Nanobody mutants against Toxin

The target was Toxin, with this sequence: MGFEWDENKRQKNLQRHGIDFESAKEIWQGTVLEVPSHHSDPGEERILAVGQIEGRFITVVFTFRGNNRRIISARAARQNEKENYQKEVG

The starting nanobody, numbered sequentially along the chain, was: EVQLVESGGGLVQPGGSLTLSCAASGFTVSSYYMAWYRQAPGKKRELVAGIFPSGYTEYMDSVKGRFTISRDNAKNSVYLQMNSLRAEDTAVYYCAASNVVLTTGSPGREYWGQGTLVTVSS

Co-folded model of the target and the binder:
Amino acid sequence: MGFEWDENKRQKNLQRHGIDFESAKEIWQGTVLEVPSHHSDPGEERILAVGQIEGRFITVVFTFRGNNRRIISARAARQNEKENYQKEVG
Amino acid sequence: EVQLVESGGGLVQPGGSLTLSCAASGFTVSSYYMAWYRQAPGKKRELVAGIFPSGYTEYMDSVKGRFTISRDNAKNSVYLQMNSLRAEDTAVYYCAASNVVLTTGSPGREYWGQGTLVTVSS
């Protein structure tokens, strides 16, 4: 599965959260917890993916676009998201 | 092969209660994130409640304290107990399953039921 994003959103996310979407892909090199978002339309479903980059928990919000994950945002995981990951992944 | 079958929808008065059931086949419900979604006419489908493989549950804000998601592993089924029903809870309710713990290179999988109609009206 590949990745894509809007370049303007990548730049804004880097400015706002200090996380490059190119680097955010690295969470999928390990175990990821992917959970559907509350505000989904059919075909527009947003997924919250929690994973780790060098031990740091990162939440990536994305949608599916064919065989790609289209990254919308990437930020440090919230405490409850980290706790969920630890409960489900171990 | 995979099938999710919802039941328990119907007409109920405001303040009433209903229990929705989702019978699963082709996979083990305790290994999946099981969820109830709802969609009212002209509105976006929204996540109502979910239960993780660990047993951890989550709810949308408007149903907290009124709705309870539960799982019966022996019957391979998931339930939504809906109490203190309101007109705004009127919708088609869908049962869904997702594999939410992904190892490297594994794609997500998602299955949906056909839906069951809940109408809250006096």

No experiments stand behind the structures or binding outcomes given here; all are computed predictions.

With Phe52Asn in the binder's CDR2, predicted binding came out weaker than for the starting design. Phe52 had rested against target Val35 and Glu88, whereas the mutant could not be placed reliably. A small polar amide probably could not cover the same surface as the ring, and Phe52 stayed.

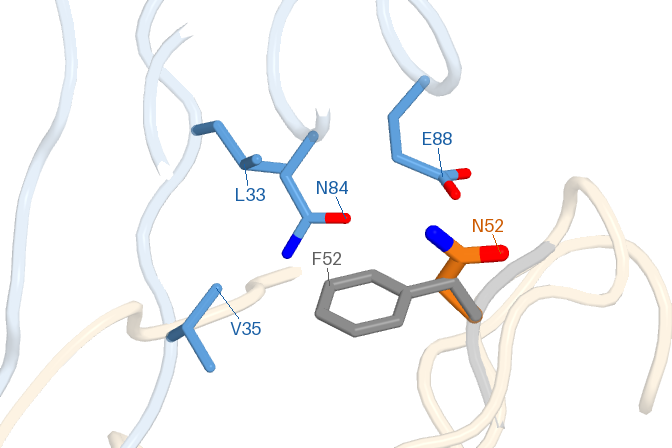
Phe52Asn overlaid on the earlier pose, with the old side chain gray, the new one orange, and target Leu33, Val35, Asn84 and Glu88 blue. In every panel, a dashed line is a polar contact in that particular model; the discussion ignores those that don't recur across predictions.

Once Thr104Pro was introduced in CDR3, the nanobody became a much tighter predicted binder than the starting design. Threonine's hydrogen bond to the backbone of target Gln29 gave way to proline packing against Gln29 and Gly30. The ring may have fitted this helix end while stiffening CDR3. This mutant became the best design so far.

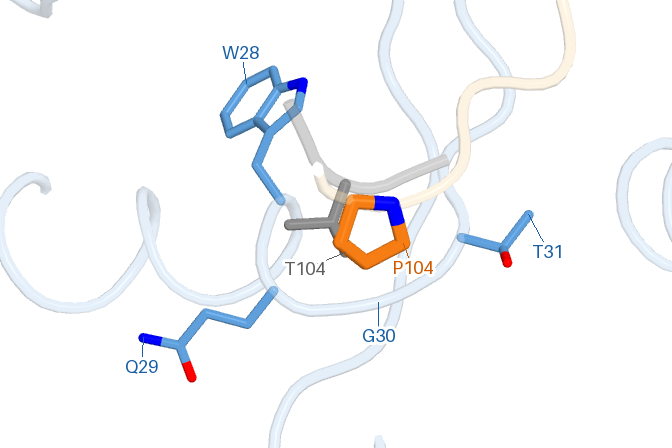
Thr104Pro beside target Trp28, Gln29, Gly30 and Thr31.

The computed affinity of the Phe52Arg mutant came out far behind that of the best design so far. No dependable binding geometry emerged. Arginine is large but flexible and charged, so together with asparagine it suggested that the surface at target Val35 and Glu88 preferred a hydrophobic ring. The change was dropped.

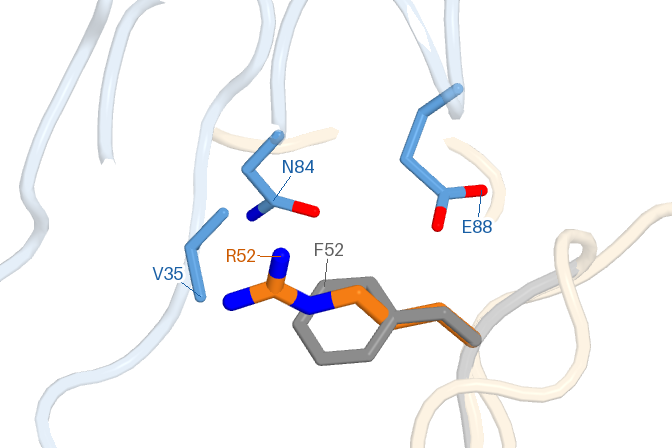
Phe52Arg overlaid on the earlier pose, with target Val35, Asn84 and Glu88.

For the Tyr33Leu mutant in CDR1, predicted affinity stayed about level with the best design so far. Tyrosine had leaned on target Pro36, while leucine only grazed Val35 and Pro36. The aromatic contact apparently contributed little, though Tyr33 was retained.

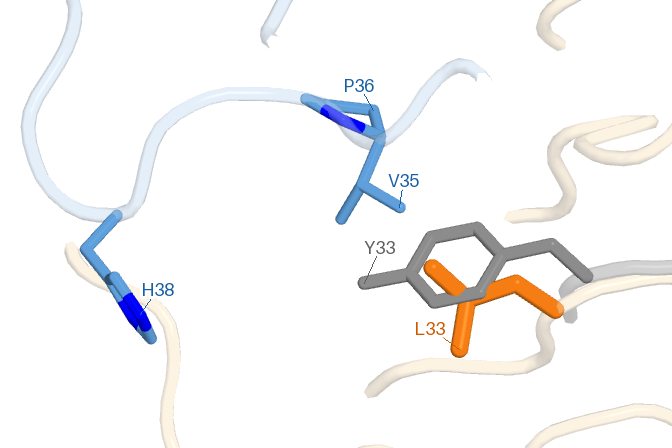
Tyr33Leu near target Val35, Pro36 and His38.

With Val101Phe in CDR3, modelled binding was far weaker than for the best design so far. Valine had nestled against Glu88 and Val89 on a target helix, and the mutant's placement was uncertain. The ring was probably too bulky for that space, and Val101 remained.

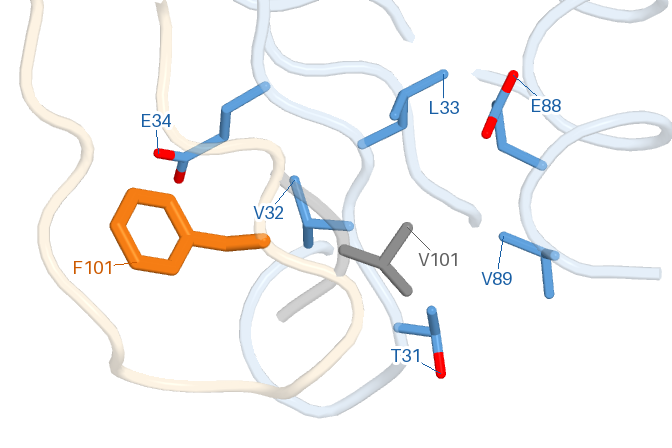
Val101Phe with target Thr31 through Glu34, Glu88 and Val89.

Once Val100Arg was introduced in CDR3, the nanobody was predicted to bind much more weakly than the best design so far. Val100 had packed against target Leu33 and Glu34, pairing backbone to backbone with Glu34. The mutant gave no trustworthy complex, perhaps because a long charged side chain fitted poorly beside this strand. It was set aside.

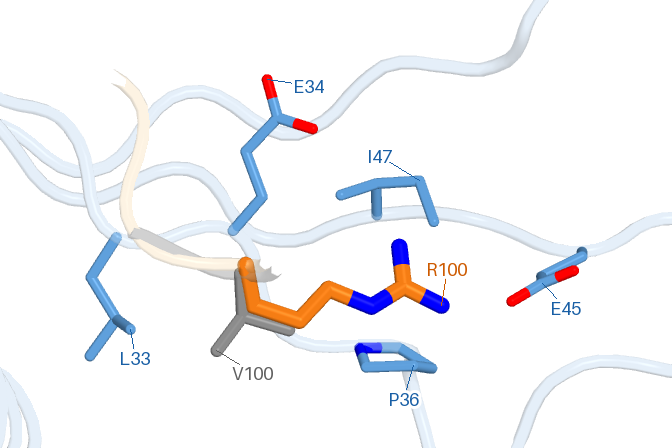
Val100Arg with target Leu33, Glu34, Pro36, Glu45 and Ile47.

The predicted affinity of the Pro53Arg mutant in CDR2, set against the best design so far, came out about even. Proline had only brushed target Glu88, whereas arginine formed a salt bridge and hydrogen bonds with it. The cost of desolvating and ordering arginine may have cancelled these gains. Pro53 was kept.

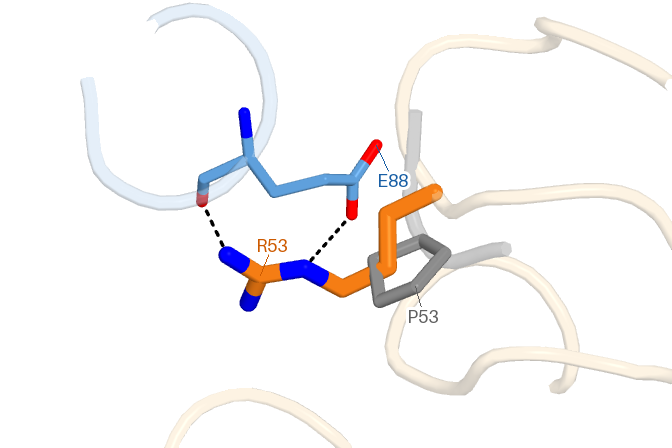
Pro53Arg beside target Glu88.

For the Val100Leu mutant, computed affinity fell far below that of the best design so far. Valine's fit against target Leu33 and Glu34 gave way to an uncertain docking arrangement. Since leucine is also hydrophobic, valine's smaller size and strand-favoring beta branch probably mattered. The change was discarded.

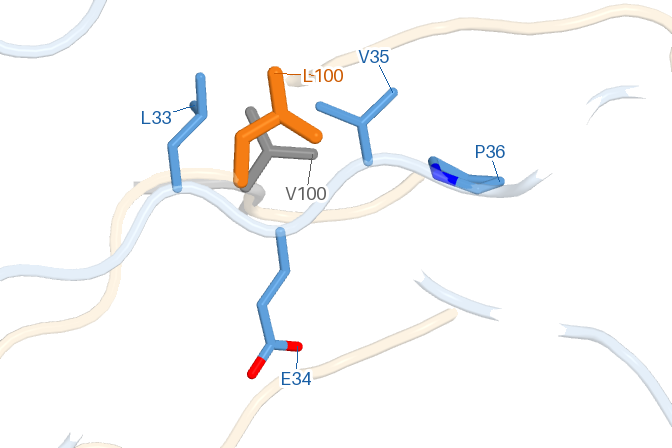
Val100Leu along target Leu33, Glu34, Val35 and Pro36.

With Leu102Ile in CDR3, predicted binding came out about equal to the best design so far. Both residues made a backbone-to-backbone hydrogen bond with target Val32 and lay against Glu34. The site seemed to accept either hydrophobic shape, and Leu102 stayed.

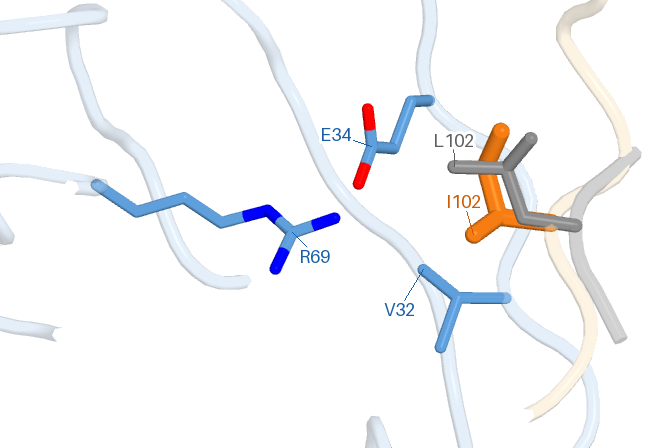
Leu102Ile with target Val32, Glu34 and Arg69.

Once Glu58Arg was introduced in CDR2, the modelled binder was neither clearly tighter nor weaker than the best design so far. Arginine lay against target His38, as glutamate had, and added a hydrogen bond to the backbone of Pro36. The sign of the charge seemed to matter little here, and the change was not adopted.

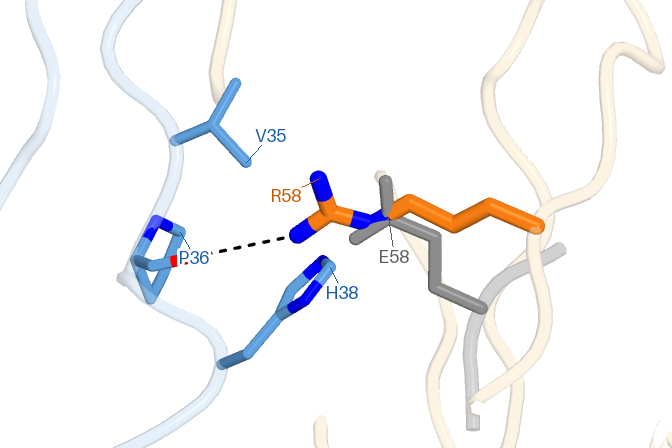
Glu58Arg near target Val35, Pro36 and His38.

The computed affinity of the Glu58Ser mutant came out ahead of the best design so far. Serine hydrogen-bonded to target His38 where glutamate had only packed, and the backbones of binder framework residues Leu47 and Met60 also gained hydrogen bonds to His38. The short hydroxyl side chain may have let the histidine settle closer to the framework. Ser58 was carried forward alongside Pro104.

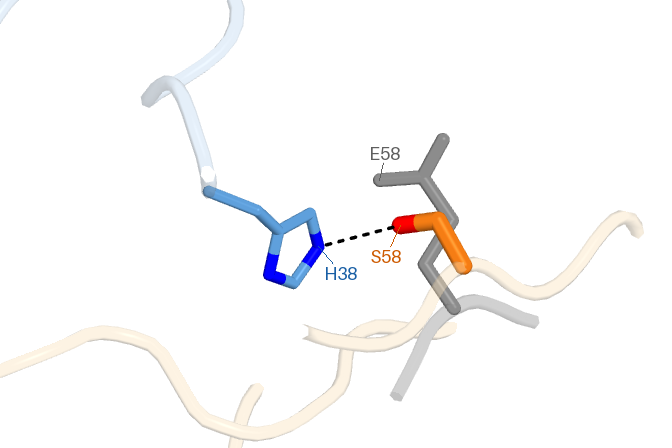
Glu58Ser beside target His38.

For the Val100Thr mutant, predicted affinity fell relative to the best design so far. Threonine preserved the backbone pairing and packing with target Glu34 but lost the contact with Leu33. Its shape resembles valine's, so the loss probably came from exchanging a methyl group for a hydroxyl. Valine was retained.

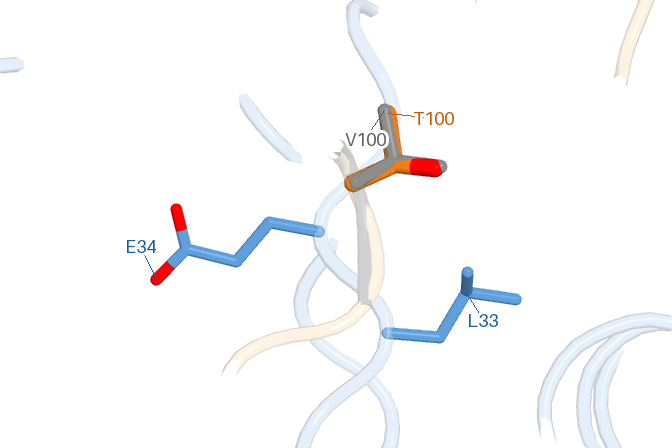
Val100Thr with target Leu33 and Glu34.

With Val100Arg, now in the design carrying Ser58, modelled binding came out far weaker than for the best design so far. Arginine held on to target Glu34 and reached Pro36, but the packing with target Leu33 disappeared, as did binder Leu47's hydrogen bond to target His38. This again suggested a need for a compact nonpolar residue, and the change was dropped.

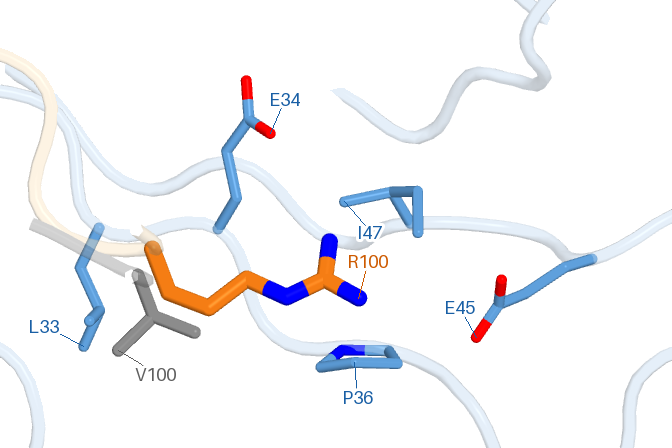
Val100Arg among target Leu33, Glu34, Pro36, Glu45 and Ile47.

Once Leu102Asn was introduced, the nanobody became a much weaker predicted binder than the best design so far. The backbone bond to target Val32 survived, but a hydrogen bond replaced the packing against Glu34. Elsewhere, binder Thr103 gained contact with target Thr31, and binder Leu47 lost its bond to target His38. Given that isoleucine was tolerated, nonpolar bulk seemed more valuable here than a polar contact. Leu102 remained.

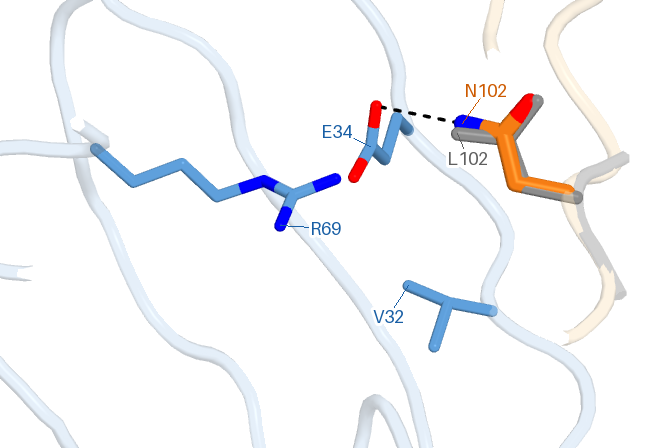
Leu102Asn with target Val32, Glu34 and Arg69.

The predicted affinity of the Ser58Ala mutant came out far behind the best design so far. Alanine made no lasting contact, and the hydrogen bonds from binder Ser58, Leu47 and Met60 to target His38 all vanished. Small size alone was apparently insufficient, with the hydroxyl probably organizing this network. Ser58 was kept.

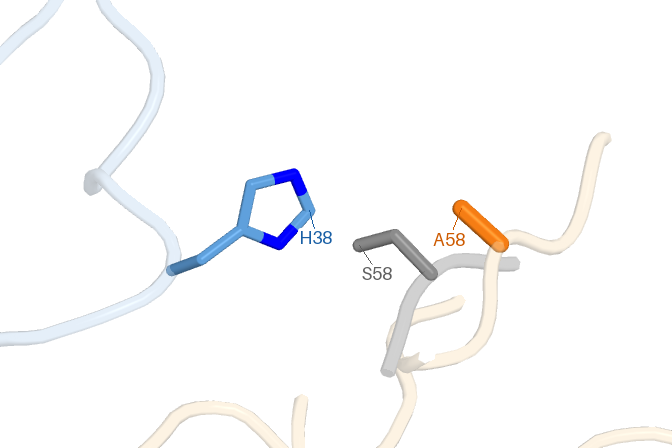
Ser58Ala beside target His38.

For the Gly108Arg mutant in CDR3, computed affinity rose above that of the best design so far. Glycine had made no persistent contact, whereas arginine formed a salt bridge with target Glu34 and lay against Phe64. Its long stem and positive tip seemed well matched to these neighboring aromatic and acidic residues. The change was carried forward.

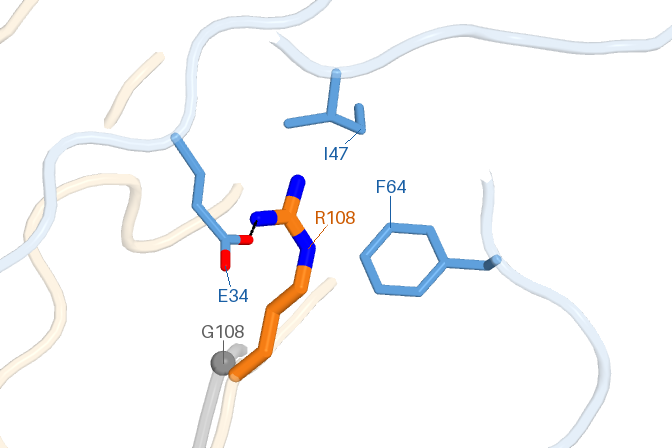
Gly108Arg with target Glu34, Ile47 and Phe64.

With Ser98Ile in CDR3, predicted binding came out stronger than for the best design so far. Serine had not consistently touched the target, and isoleucine only skimmed its Pro36. So light a contact did not explain the gain, though isoleucine may have helped support the loop. Ile98 was adopted.

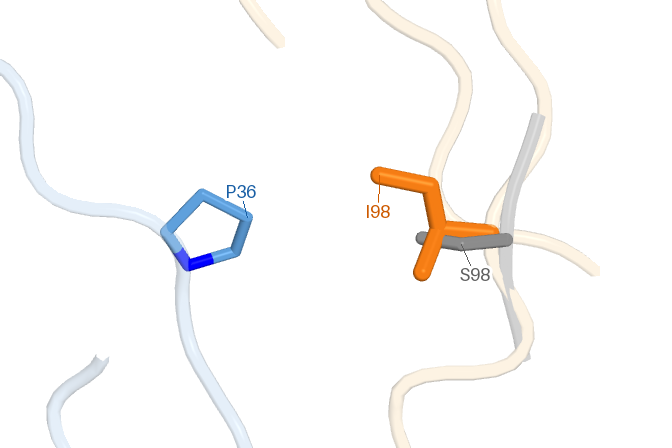
Ser98Ile near target Pro36.

Once Arg108Lys was introduced, the nanobody was expected to bind about as tightly as the best design so far. Lysine reproduced the salt bridge with target Glu34 and the packing against Phe64, suggesting that either long, positive side chain would serve. Arg108 stayed.

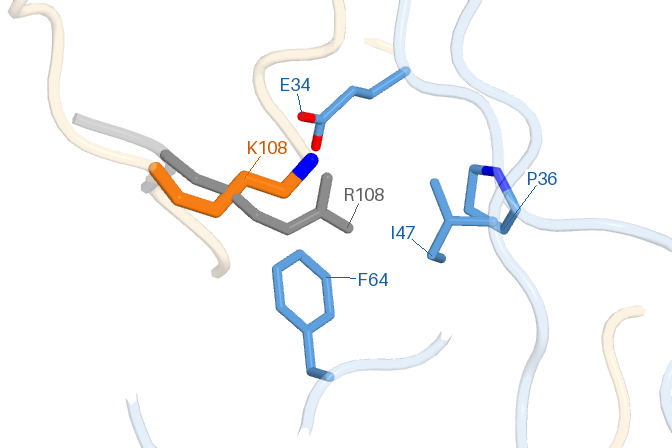
Arg108Lys with target Glu34, Pro36, Ile47 and Phe64.

The modelled affinity of the Arg108Phe mutant, set against the best design so far, came out far behind. Phenylalanine still met target Phe64 but could not form the salt bridge with Glu34. Alongside the lysine result, this pointed to positive charge as the main contribution here. The change was discarded.

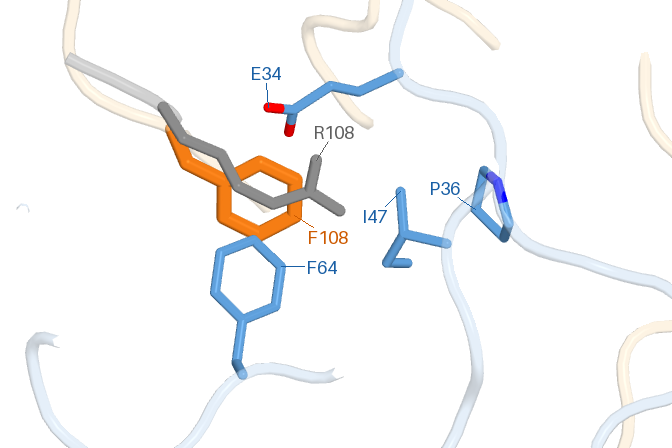
Arg108Phe with target Glu34, Pro36, Ile47 and Phe64.

The best design overall combined Glu58Ser, Ser98Ile, Thr104Pro and Gly108Arg. It had a confidently modelled interface and was predicted to bind far more strongly than the starting design. Its sequence was: EVQLVESGGGLVQPGGSLTLSCAASGFTVSSYYMAWYRQAPGKKRELVAGIFPSGYTSYMDSVKGRFTISRDNAKNSVYLQMNSLRAEDTAVYYCAAINVVLTPGSPRREYWGQGTLVTVSS

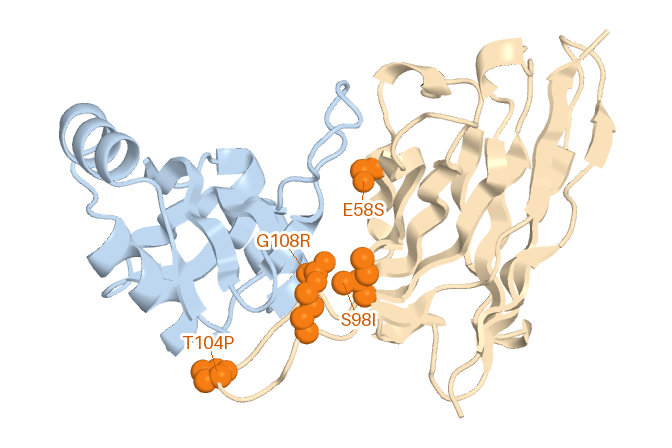
The final complex, with the target pale blue, the binder pale orange and the side chains that differ from the start as orange spheres.

Overall, the predictions favored a CDR3 that paired its backbone with target Val32 and Glu34 and presented hydrophobic side chains of fitting size: valine at binder positions 100 and 101, and leucine or isoleucine at 102. Around that stretch they favored isoleucine at 98, proline at 104 against target Gln29 and Gly30, and arginine or lysine at 108 to reach target Glu34 and Phe64.

Outside CDR3, they favored binder Phe52 against target Val35 and Glu88, and the small hydroxyl side chain of Ser58 to hold target His38 beside binder Leu47 and Met60. In the final model, binder Ser54 and Tyr37 also hydrogen-bonded to target Glu88 and Glu45 respectively, although neither was varied. Binder positions 33 and 53 tolerated the replacements tried without benefit.

The changes to avoid in the binder, according to the predictions, were polar or charged residues at 52, larger or more polar ones at 100, a bulky ring at 101, a polar amide at 102, and loss of the hydroxyl at 58 or the positive charge at 108. An added hydrogen bond or salt bridge did not by itself ensure stronger predicted binding.